# Minibinder mutations at the strand and helix of a CBS domain protein

The target is a CBS domain-containing protein from Thermodesulfobacteriota. Its site comprises an exposed β-strand, the helix that follows it and nearby loops.

Target sequence: MADSLKVRQAIKRKFPVIDIDDSLQSAIRLMAEANVSVLAVKVGEEMIGVVTVADIMHGLANDYDLDNTRISTFMTKCDFHTASSTKHSCIQLDEDQDVISAIKVMYEAGVNHLLVTGERNEPRGIVSSLELIKLVASGKREELAS

Starting binder: MRRPRIIVSIPLDGVNGRREARRAARELRRRLRRILPDYRIEVRIEYGGVDGDNVDAIRIYFYLED

Here is the predicted structure of the unmutated complex.
Amino acid sequence: MADSLKVRQAIKRKFPVIDIDDSLQSAIRLMAEANVSVLAVKVGEEMIGVVTVADIMHGLANDYDLDNTRISTFMTKCDFHTASSTKHSCIQLDEDQDVISAIKVMYEAGVNHLLVTGERNEPRGIVSSLELIKLVASGKREELAS
Amino acid sequence: MRRPRIIVSIPLDGVNGRREARRAARELRRRLRRILPDYRIEVRIEYGGVDGDNVDAIRIYFYLED
Repeated sequence: MADSLKVRQAIKRKFPVIDIDDSLQSAIRLMAEANVSVLAVKVGEEMIGVVTVADIMHGLANDYDLDNTRISTFMTKCDFHTASSTKHSCIQLDEDQDVISAIKVMYEAGVNHLLVTGERNEPRGIVSSLELIKLVASGKREELAS
Repeated sequence: MRRPRIIVSIPLDGVNGRREARRAARELRRRLRRILPDYRIEVRIEYGGVDGDNVDAIRIYFYLED
């Protein structure tokens, strides 16, 4: 493989997005329906962070009312522009970033998802460690078949 | 417009004061330069606001050199 794999190749065509004004219950339903552990959170057209299974587990363990508790109460503010974080490490990177460099940064930071942006910092999606490993596995299979 | 290719934010919970935070940031920069030598890496310690919900963080900005 002459060129390294790029992070944009791991982005699902539709990544799940939830509005900041939605409830934690809506987030739980969407995670289950889409079979994902992380959702992008938007305000209007702006992606401003993520809500993760860990965030949901926090809400459940502390007996929050899932219907009346908003995403903003628990979300990890991983701003797509600044990668701001309130309680957990957060990584934001360009979609053209090579996958191996991204994995190295994820490993050092202890983070299992990436906020992916385009050339003008526009949101492109969220990529999990699993999606990156699937992409690597696909590249390995093609290399071995040659 | 020049912008970082990667931004990493790492919370500083448990760090004892600014001197130790700066030492940790310098060591982190050294490790990251070794694994990503083609990048200019700037490490900043961002201090939270006074409202009590913000936490201090190490922010790491990775730029490609021209």

All structures and binding outcomes here came from computation, not measurement.

The binder had 66 residues, so higher residue numbers belong to the target, and lower ones to the binder unless marked otherwise. Initially, its first strand paired with target Cys90, Gln92 and Asp94, while its helix lay against Lys104 and Glu108. Each mutant was made from, and compared with, the best design so far, called the parent.

## The first strand and its flanking loops

p.Ser9Thr/p.Tyr39Gln/p.Val50Ala likely made a much tighter binder than the starting design. On the first strand, Thr9 kept serine's backbone pairing with Cys90 and traded a hydrogen bond to Ala83 for packing against Cys78. Threonine's branched side chain suits β-strands, which may have helped. In the loops, Gln39 lost tyrosine's hydrogen bond to Gln97, and position 50 remained out of contact. No mutation could be credited alone, and all three were carried forward.

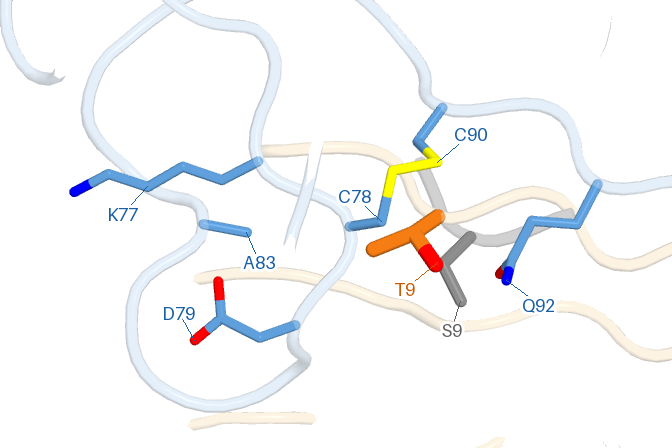
p.Ser9Thr near target Cys78, Ala83 and Cys90, with the old binder overlaid on the new pose, the old side chain gray, the new one orange and target residues blue. The close-ups each come from a single predicted structure, whose polar contacts are dashed; the text counts only contacts that most of the models share.

For p.Pro4Ala/p.Thr9Asn/p.Ile35Val, the predicted outcome was a large loss. Asn9 added hydrogen bonds to Cys78 and Gln92, but Ala4 gave up proline's packing against Asn121. In the helix, the shorter Val35 lost Val105 and the backbone hydrogen bond to Lys104. The new polar contacts apparently could not repay the lost packing.

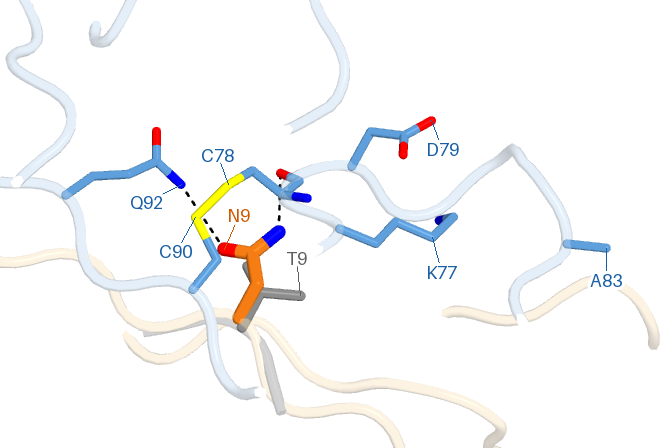
p.Thr9Asn beside target Cys78, Cys90 and Gln92.

The p.Arg3Ser/p.Val8Ile/p.Arg31His mutant was expected to lose a great deal of affinity. Arg3, in the N-terminal loop, had formed salt bridges with Asp94, Asp96 and Glu119, and helical Arg31 had paired with Glu108. Neither shorter replacement held on to the target. Ile8 met Ile91 more closely, but that probably mattered less than leaving both acidic patches without these partners.

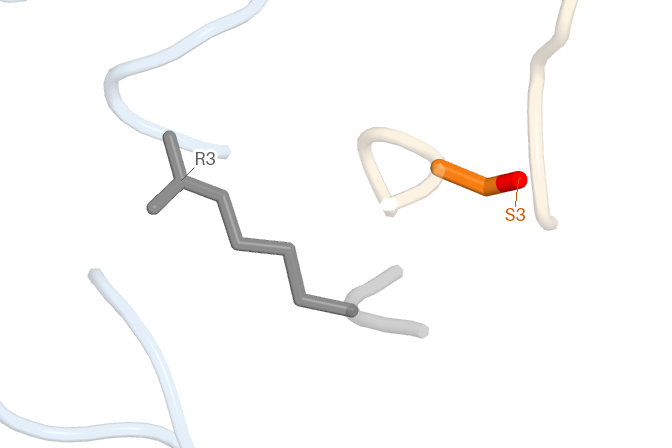
p.Arg3Ser with the old binder overlaid on the new pose and no target residue near enough to draw.

The modelled effect of p.Arg5Ala/p.Thr9Asp/p.Glu46Ala on binding was negative. Ala5 kept the first strand's backbone pairing with Asp94 and touched Gln97, but lacked arginine's salt bridge to Asp94 and hydrogen bond to Asp96. Asp9 retained threonine's contacts. On the second strand, Ala46 hardly reached Phe80, which glutamate had rested against, and Pro11 also came away from Lys87 and His88.

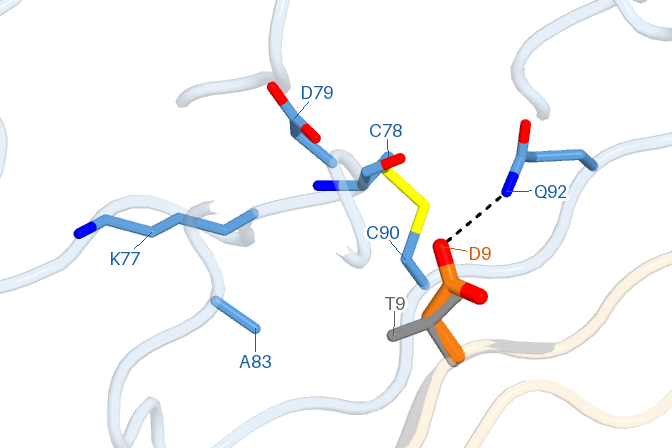
p.Thr9Asp beside target Cys78, Asp79 and Cys90.

With p.Arg3Tyr/p.Ile7Asn/p.Leu36Thr swapped in, the binder ended up much weaker in the prediction. Tyr3 hydrogen-bonded to Asp94 and Asp96, but a neutral ring cannot supply arginine's salt bridges. Asn7 stayed paired with Gln92 and hydrogen-bonded to Asn121, where isoleucine had made a packing contact. Just past the helix, the smaller Thr36 largely withdrew from Ser101.

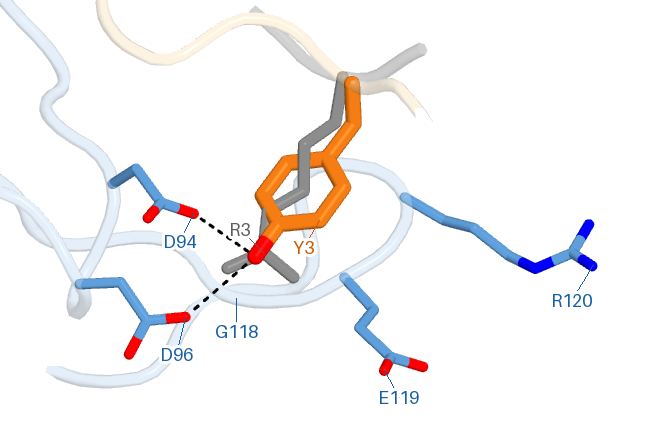
p.Arg3Tyr among target Asp94, Asp96 and Glu119.

## The helix contact and the Phe80 loop

p.Ile35Lys/p.Ile58Phe/p.Arg59Phe likely made the binder far looser than the parent. Lys35 gained a salt bridge to Glu108 but lost isoleucine's hydrophobic contact with Val105, while Arg34 lost its own bridge to Glu108. Neither phenylalanine on the third strand engaged the target, although Arg59 had lain against Phe80 and hydrogen-bonded to the Cys78 backbone. The binder also changed position.

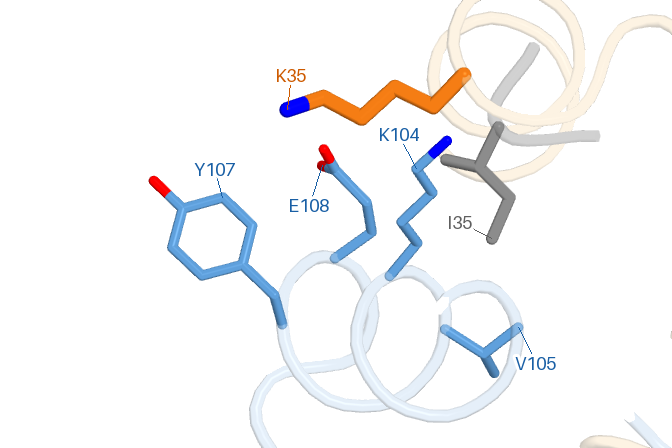
p.Ile35Lys beside target Lys104, Val105 and Glu108.

The computed outcome for p.Arg5Tyr/p.Glu46Ser/p.Arg59Met was a large loss. Tyr5 exchanged the Asp94 salt bridge for packing against Leu93, Gln97, Ser101 and Val105. Leu36 lost Ser101, perhaps displaced by the ring. Ser46 only grazed Phe80, and Met59 still reached it but could not donate arginine's hydrogen bond to Cys78.

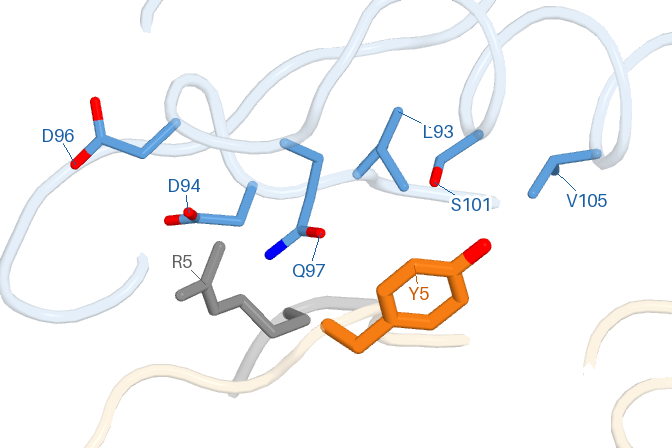
p.Arg5Tyr among target Leu93, Asp94, Gln97, Ser101 and Val105.

## The paired strands and the neighbouring sheet

The p.Ile7Phe/p.Pro11Val/p.Gly48Met mutant was predicted to lose affinity. Phe7 added packing against Gln92 and Thr117. Val11, which unlike proline has a backbone NH, replaced packing along Thr86, Lys87 and His88 with backbone hydrogen bonds to the latter two. Met48, on the second strand, found no partner. The binder moved and Arg31 lost some of its hold on Glu108, so local gains may have come at the helix's expense.

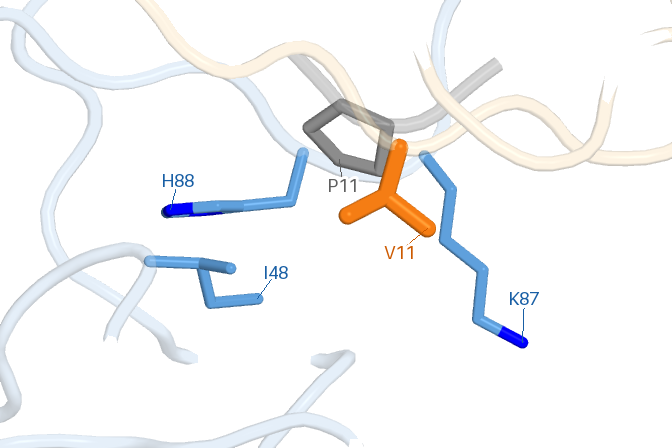
p.Pro11Val near target Ile48, Lys87 and His88, with the old binder overlaid on the new pose.

p.Thr9Asn/p.Gly48Val/p.Ala57Ser had a negative effect on predicted binding. Asn9 kept the Cys90 pairing but not the Cys78 packing. On the third strand, Ser57 lost alanine's contact with Phe80, and Val48 made no lasting contact where glycine had skimmed that ring. Thinner nonpolar coverage of this loop was a plausible cause.

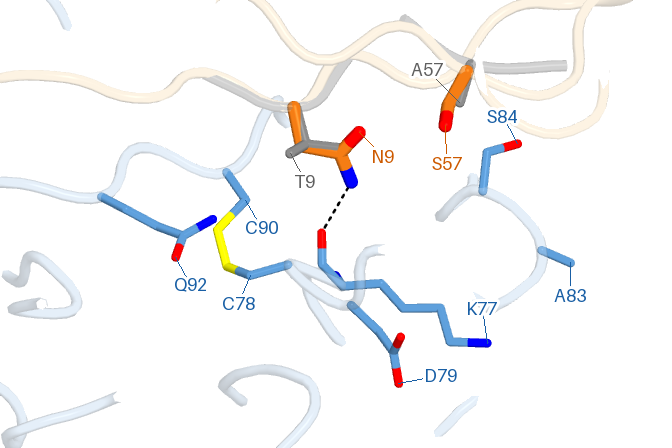
p.Thr9Asn and p.Ala57Ser near target Cys78, Ser84 and Cys90.

Swapping in p.Arg5Asn/p.Glu46Val/p.Ala57Asp gave a weaker binder in the model. Asn5 hydrogen-bonded to Gln97 in place of arginine's side-chain contacts with Asp94 and Asp96. Val46 and Asp57 both left Phe80, whose ring is a poor partner for a short, charged side chain like aspartate. The binder settled differently, and Arg59 lost Cys78 and Phe80.

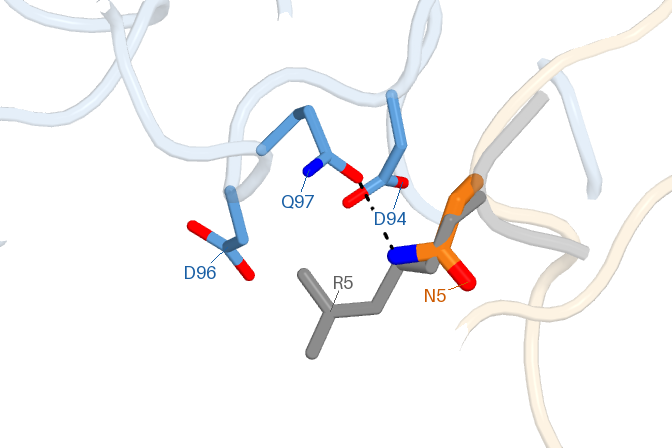
p.Arg5Asn beside target Asp94, Asp96 and Gln97.

p.Arg5Asn/p.Asp56Ser/p.Arg59Ile likely loosened binding relative to the parent. Asn5 made the same trade as before, and Ser56 lost only a marginal contact with Ser84. Ile59 touched Phe80 but lacked the Cys78 hydrogen bond, while Glu46 slipped off Phe80. Removing either arginine could have been responsible.

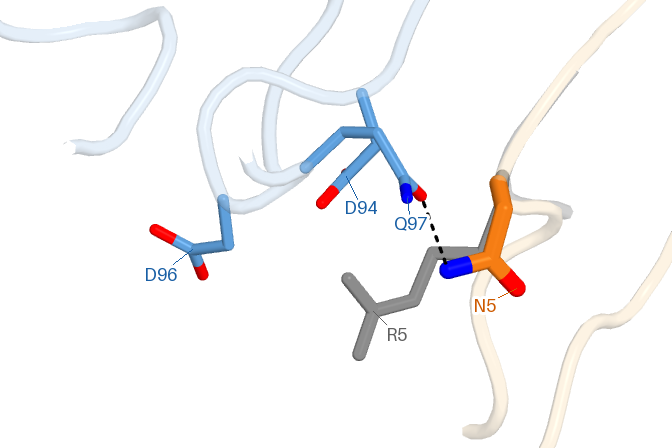
p.Arg5Asn with target Asp94, Asp96 and Gln97.

## Around Glu108, Gln97 and Phe80

For p.Ile7Trp/p.Arg31Leu/p.Arg34Lys, the expected outcome was a heavy loss. Trp7 stayed paired with Gln92 and moved its packing from Asn121 to Gln92 and Thr117. In the helix, Lys34 preserved the salt bridge to Glu108. Leu31 still touched Glu108 but lost arginine's salt bridge and its hydrogen bond to that residue's backbone, suggesting that mere contact there was insufficient.

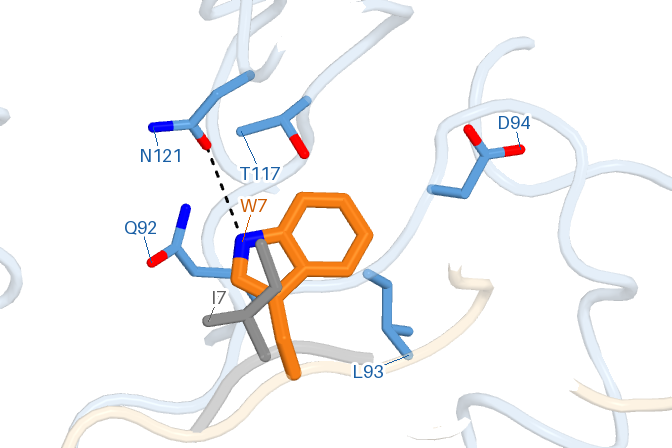
p.Ile7Trp beside target Gln92, Thr117 and Asn121.

The p.Arg5Ser/p.Gln39Thr/p.Glu46Leu mutant was predicted to lose much of its affinity. It removed the side chains that had engaged Asp94 and Phe80 from positions 5 and 46, and altered a loop residue that had only brushed Gln97. The complex could not be modelled reliably, so no new contacts were available to explain the result.

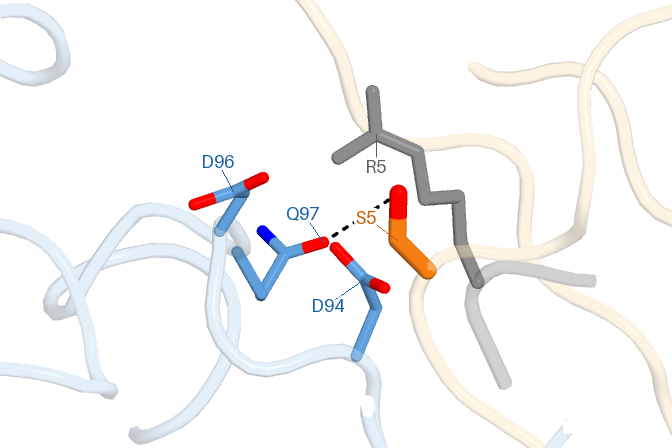
p.Arg5Ser with target Asp94, Asp96 and Gln97.

The computed effect of p.Arg31Lys/p.Tyr47Trp/p.Arg59Tyr was strongly negative. In the parent, Arg31 had gripped Glu108, Arg59 had bonded to Cys78, and second-strand Tyr47 had grazed Phe80. Lysine keeps the charge but not arginine's broad hydrogen-bonding group. This mutant's placement was also too uncertain to show whether that mattered.

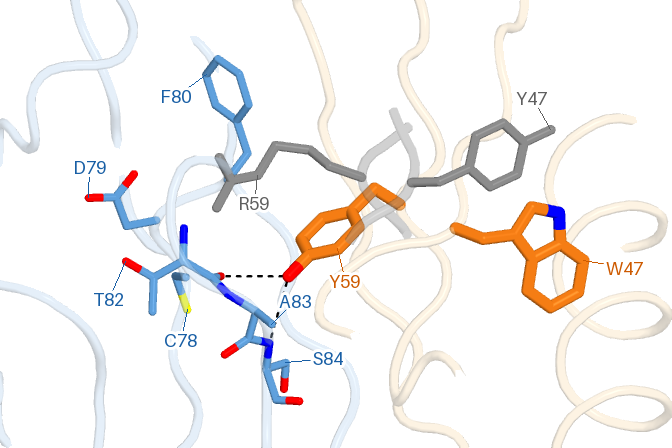
p.Arg59Tyr and p.Tyr47Trp near target Cys78, Phe80 and Thr82.

Swapping in p.Ile10Val/p.Leu32Tyr/p.Gln39Tyr gave a stronger predicted binder. Leu32 had hardly reached Val105, whereas the larger Tyr32 lay against both Val105 and Glu108. The restored Tyr39 again hydrogen-bonded to Gln97, and Val10, like isoleucine, only brushed Ser89. Ile6 regained Gln97 and Val105. Better filling of the space along the target helix seemed to outweigh the lost salt bridges from Arg3 to Asp96 and Arg5 to Asp94. This mutant became the parent, with all three mutations kept.

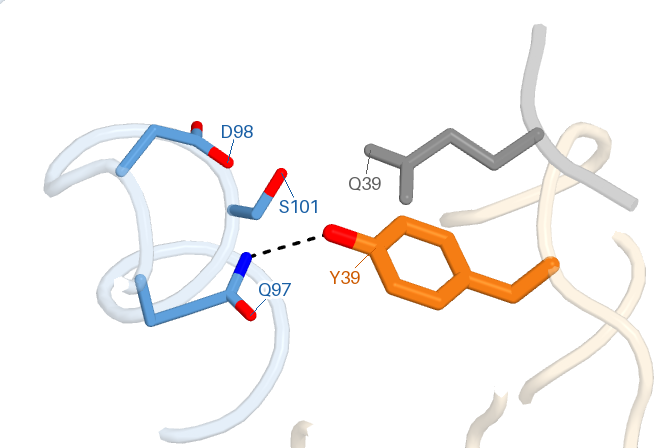
p.Gln39Tyr beside target Gln97, Asp98 and Ser101.

## The interface rim and outer loops

p.Thr9Asn/p.Asp13Thr/p.Leu36Phe likely made a looser binder than the new parent. Asn9 stayed paired with Cys90 and reached Phe80, and Phe36 added Lys104 to leucine's contacts with Ser101 and Val105. Loop residue Thr13 lost a faint contact with Lys87, and Arg31 lost its hydrogen bond to the Glu108 backbone. These changes did not clearly explain the outcome.

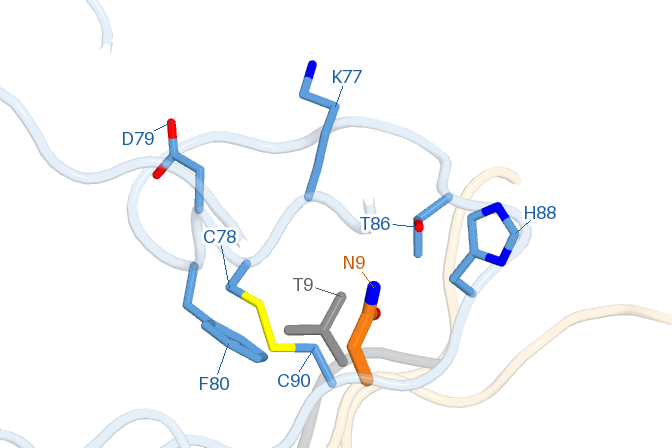
p.Thr9Asn near target Cys78, Phe80 and Cys90.

The predicted outcome for p.Arg44Glu/p.Gly49Asn/p.Asp51Glu was a wash. These positions, on the second strand and the following loop, made no persistent target contact before or after, which probably explained why even a charge reversal was tolerated. The parent was retained.

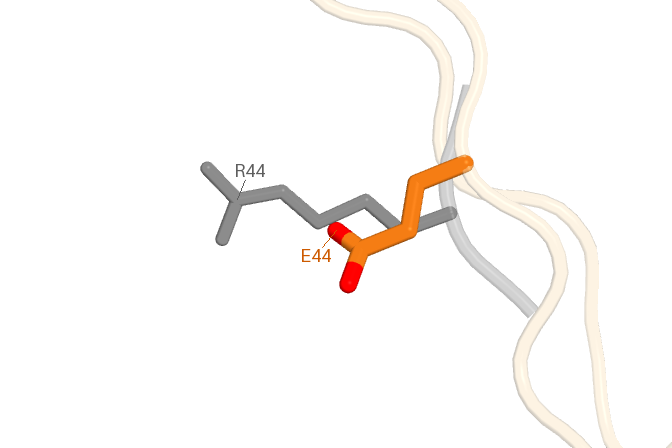
p.Arg44Glu, with no target residue near enough to draw.

The p.Arg5Trp/p.Thr9Glu/p.Asp13Tyr mutant was expected to roughly keep the parent's affinity. Trp5 preserved the backbone pairing and spread over Asp94, Asp96 and Gln97, without arginine's hydrogen bond to Asp96. Glu9 reached Phe80, and Tyr13 lay against Lys87 and bonded to its backbone. Arg3 lost Glu119 and Arg31 lost packing against Glu108, so gains and losses may have cancelled. These mutations were not kept.

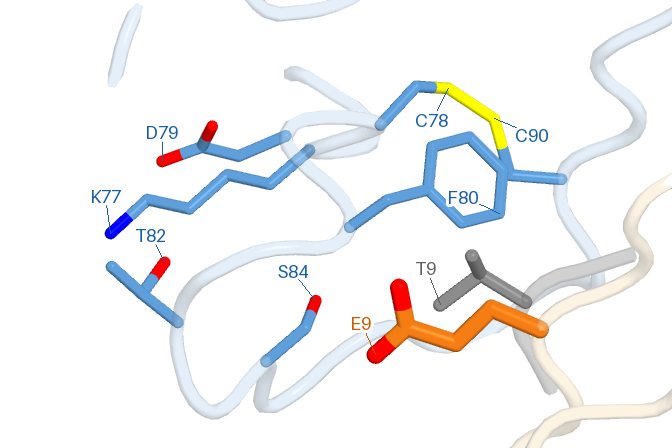
p.Thr9Glu near target Cys78, Phe80 and Cys90.

## What this target wants from a binder

The best design was the start plus p.Ser9Thr/p.Ile10Val/p.Leu32Tyr/p.Val50Ala. Its predicted binding was far better than the start's, with a confidently modelled interface.

Final binder: MRRPRIIVTVPLDGVNGRREARRAARELRRRYRRILPDYRIEVRIEYGGADGDNVDAIRIYFYLED

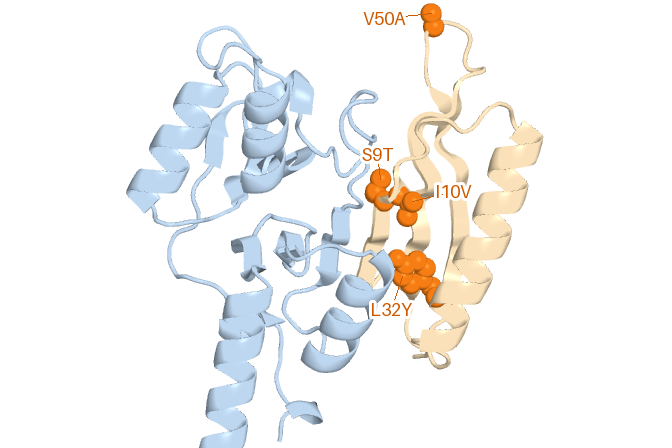
The final complex, with the target pale blue, the binder pale orange and side chains differing from the start as orange spheres.

Mutations always came in groups, so preferences at single positions remain inferences. The predictions favored a strand whose positions 5, 7 and 9 paired with the backbone of target Asp94, Gln92 and Cys90. The best design used Arg5, Ile7 and Thr9, though Trp5 and Glu9 were tolerated together with Tyr13. Pro11 rested against Lys87, His88 and Ser89.

Along the target helix, they favored hydrophobic filling by Ile6, Tyr32, Ile35 and Leu36, with Tyr39 hydrogen-bonding to Gln97. Around that core they favored arginines: Arg3 for Asp94 and Glu119, Arg31 for Glu108, and Arg59 for the Cys78 backbone. Every mutant replacing one of these three fared worse.

The predictions also argued against small side chains at position 5, asparagine at 9, and the replacements tried at 7, 35, 36 and 46. Extra contacts repeatedly came with weaker predicted binding when established ones were given up.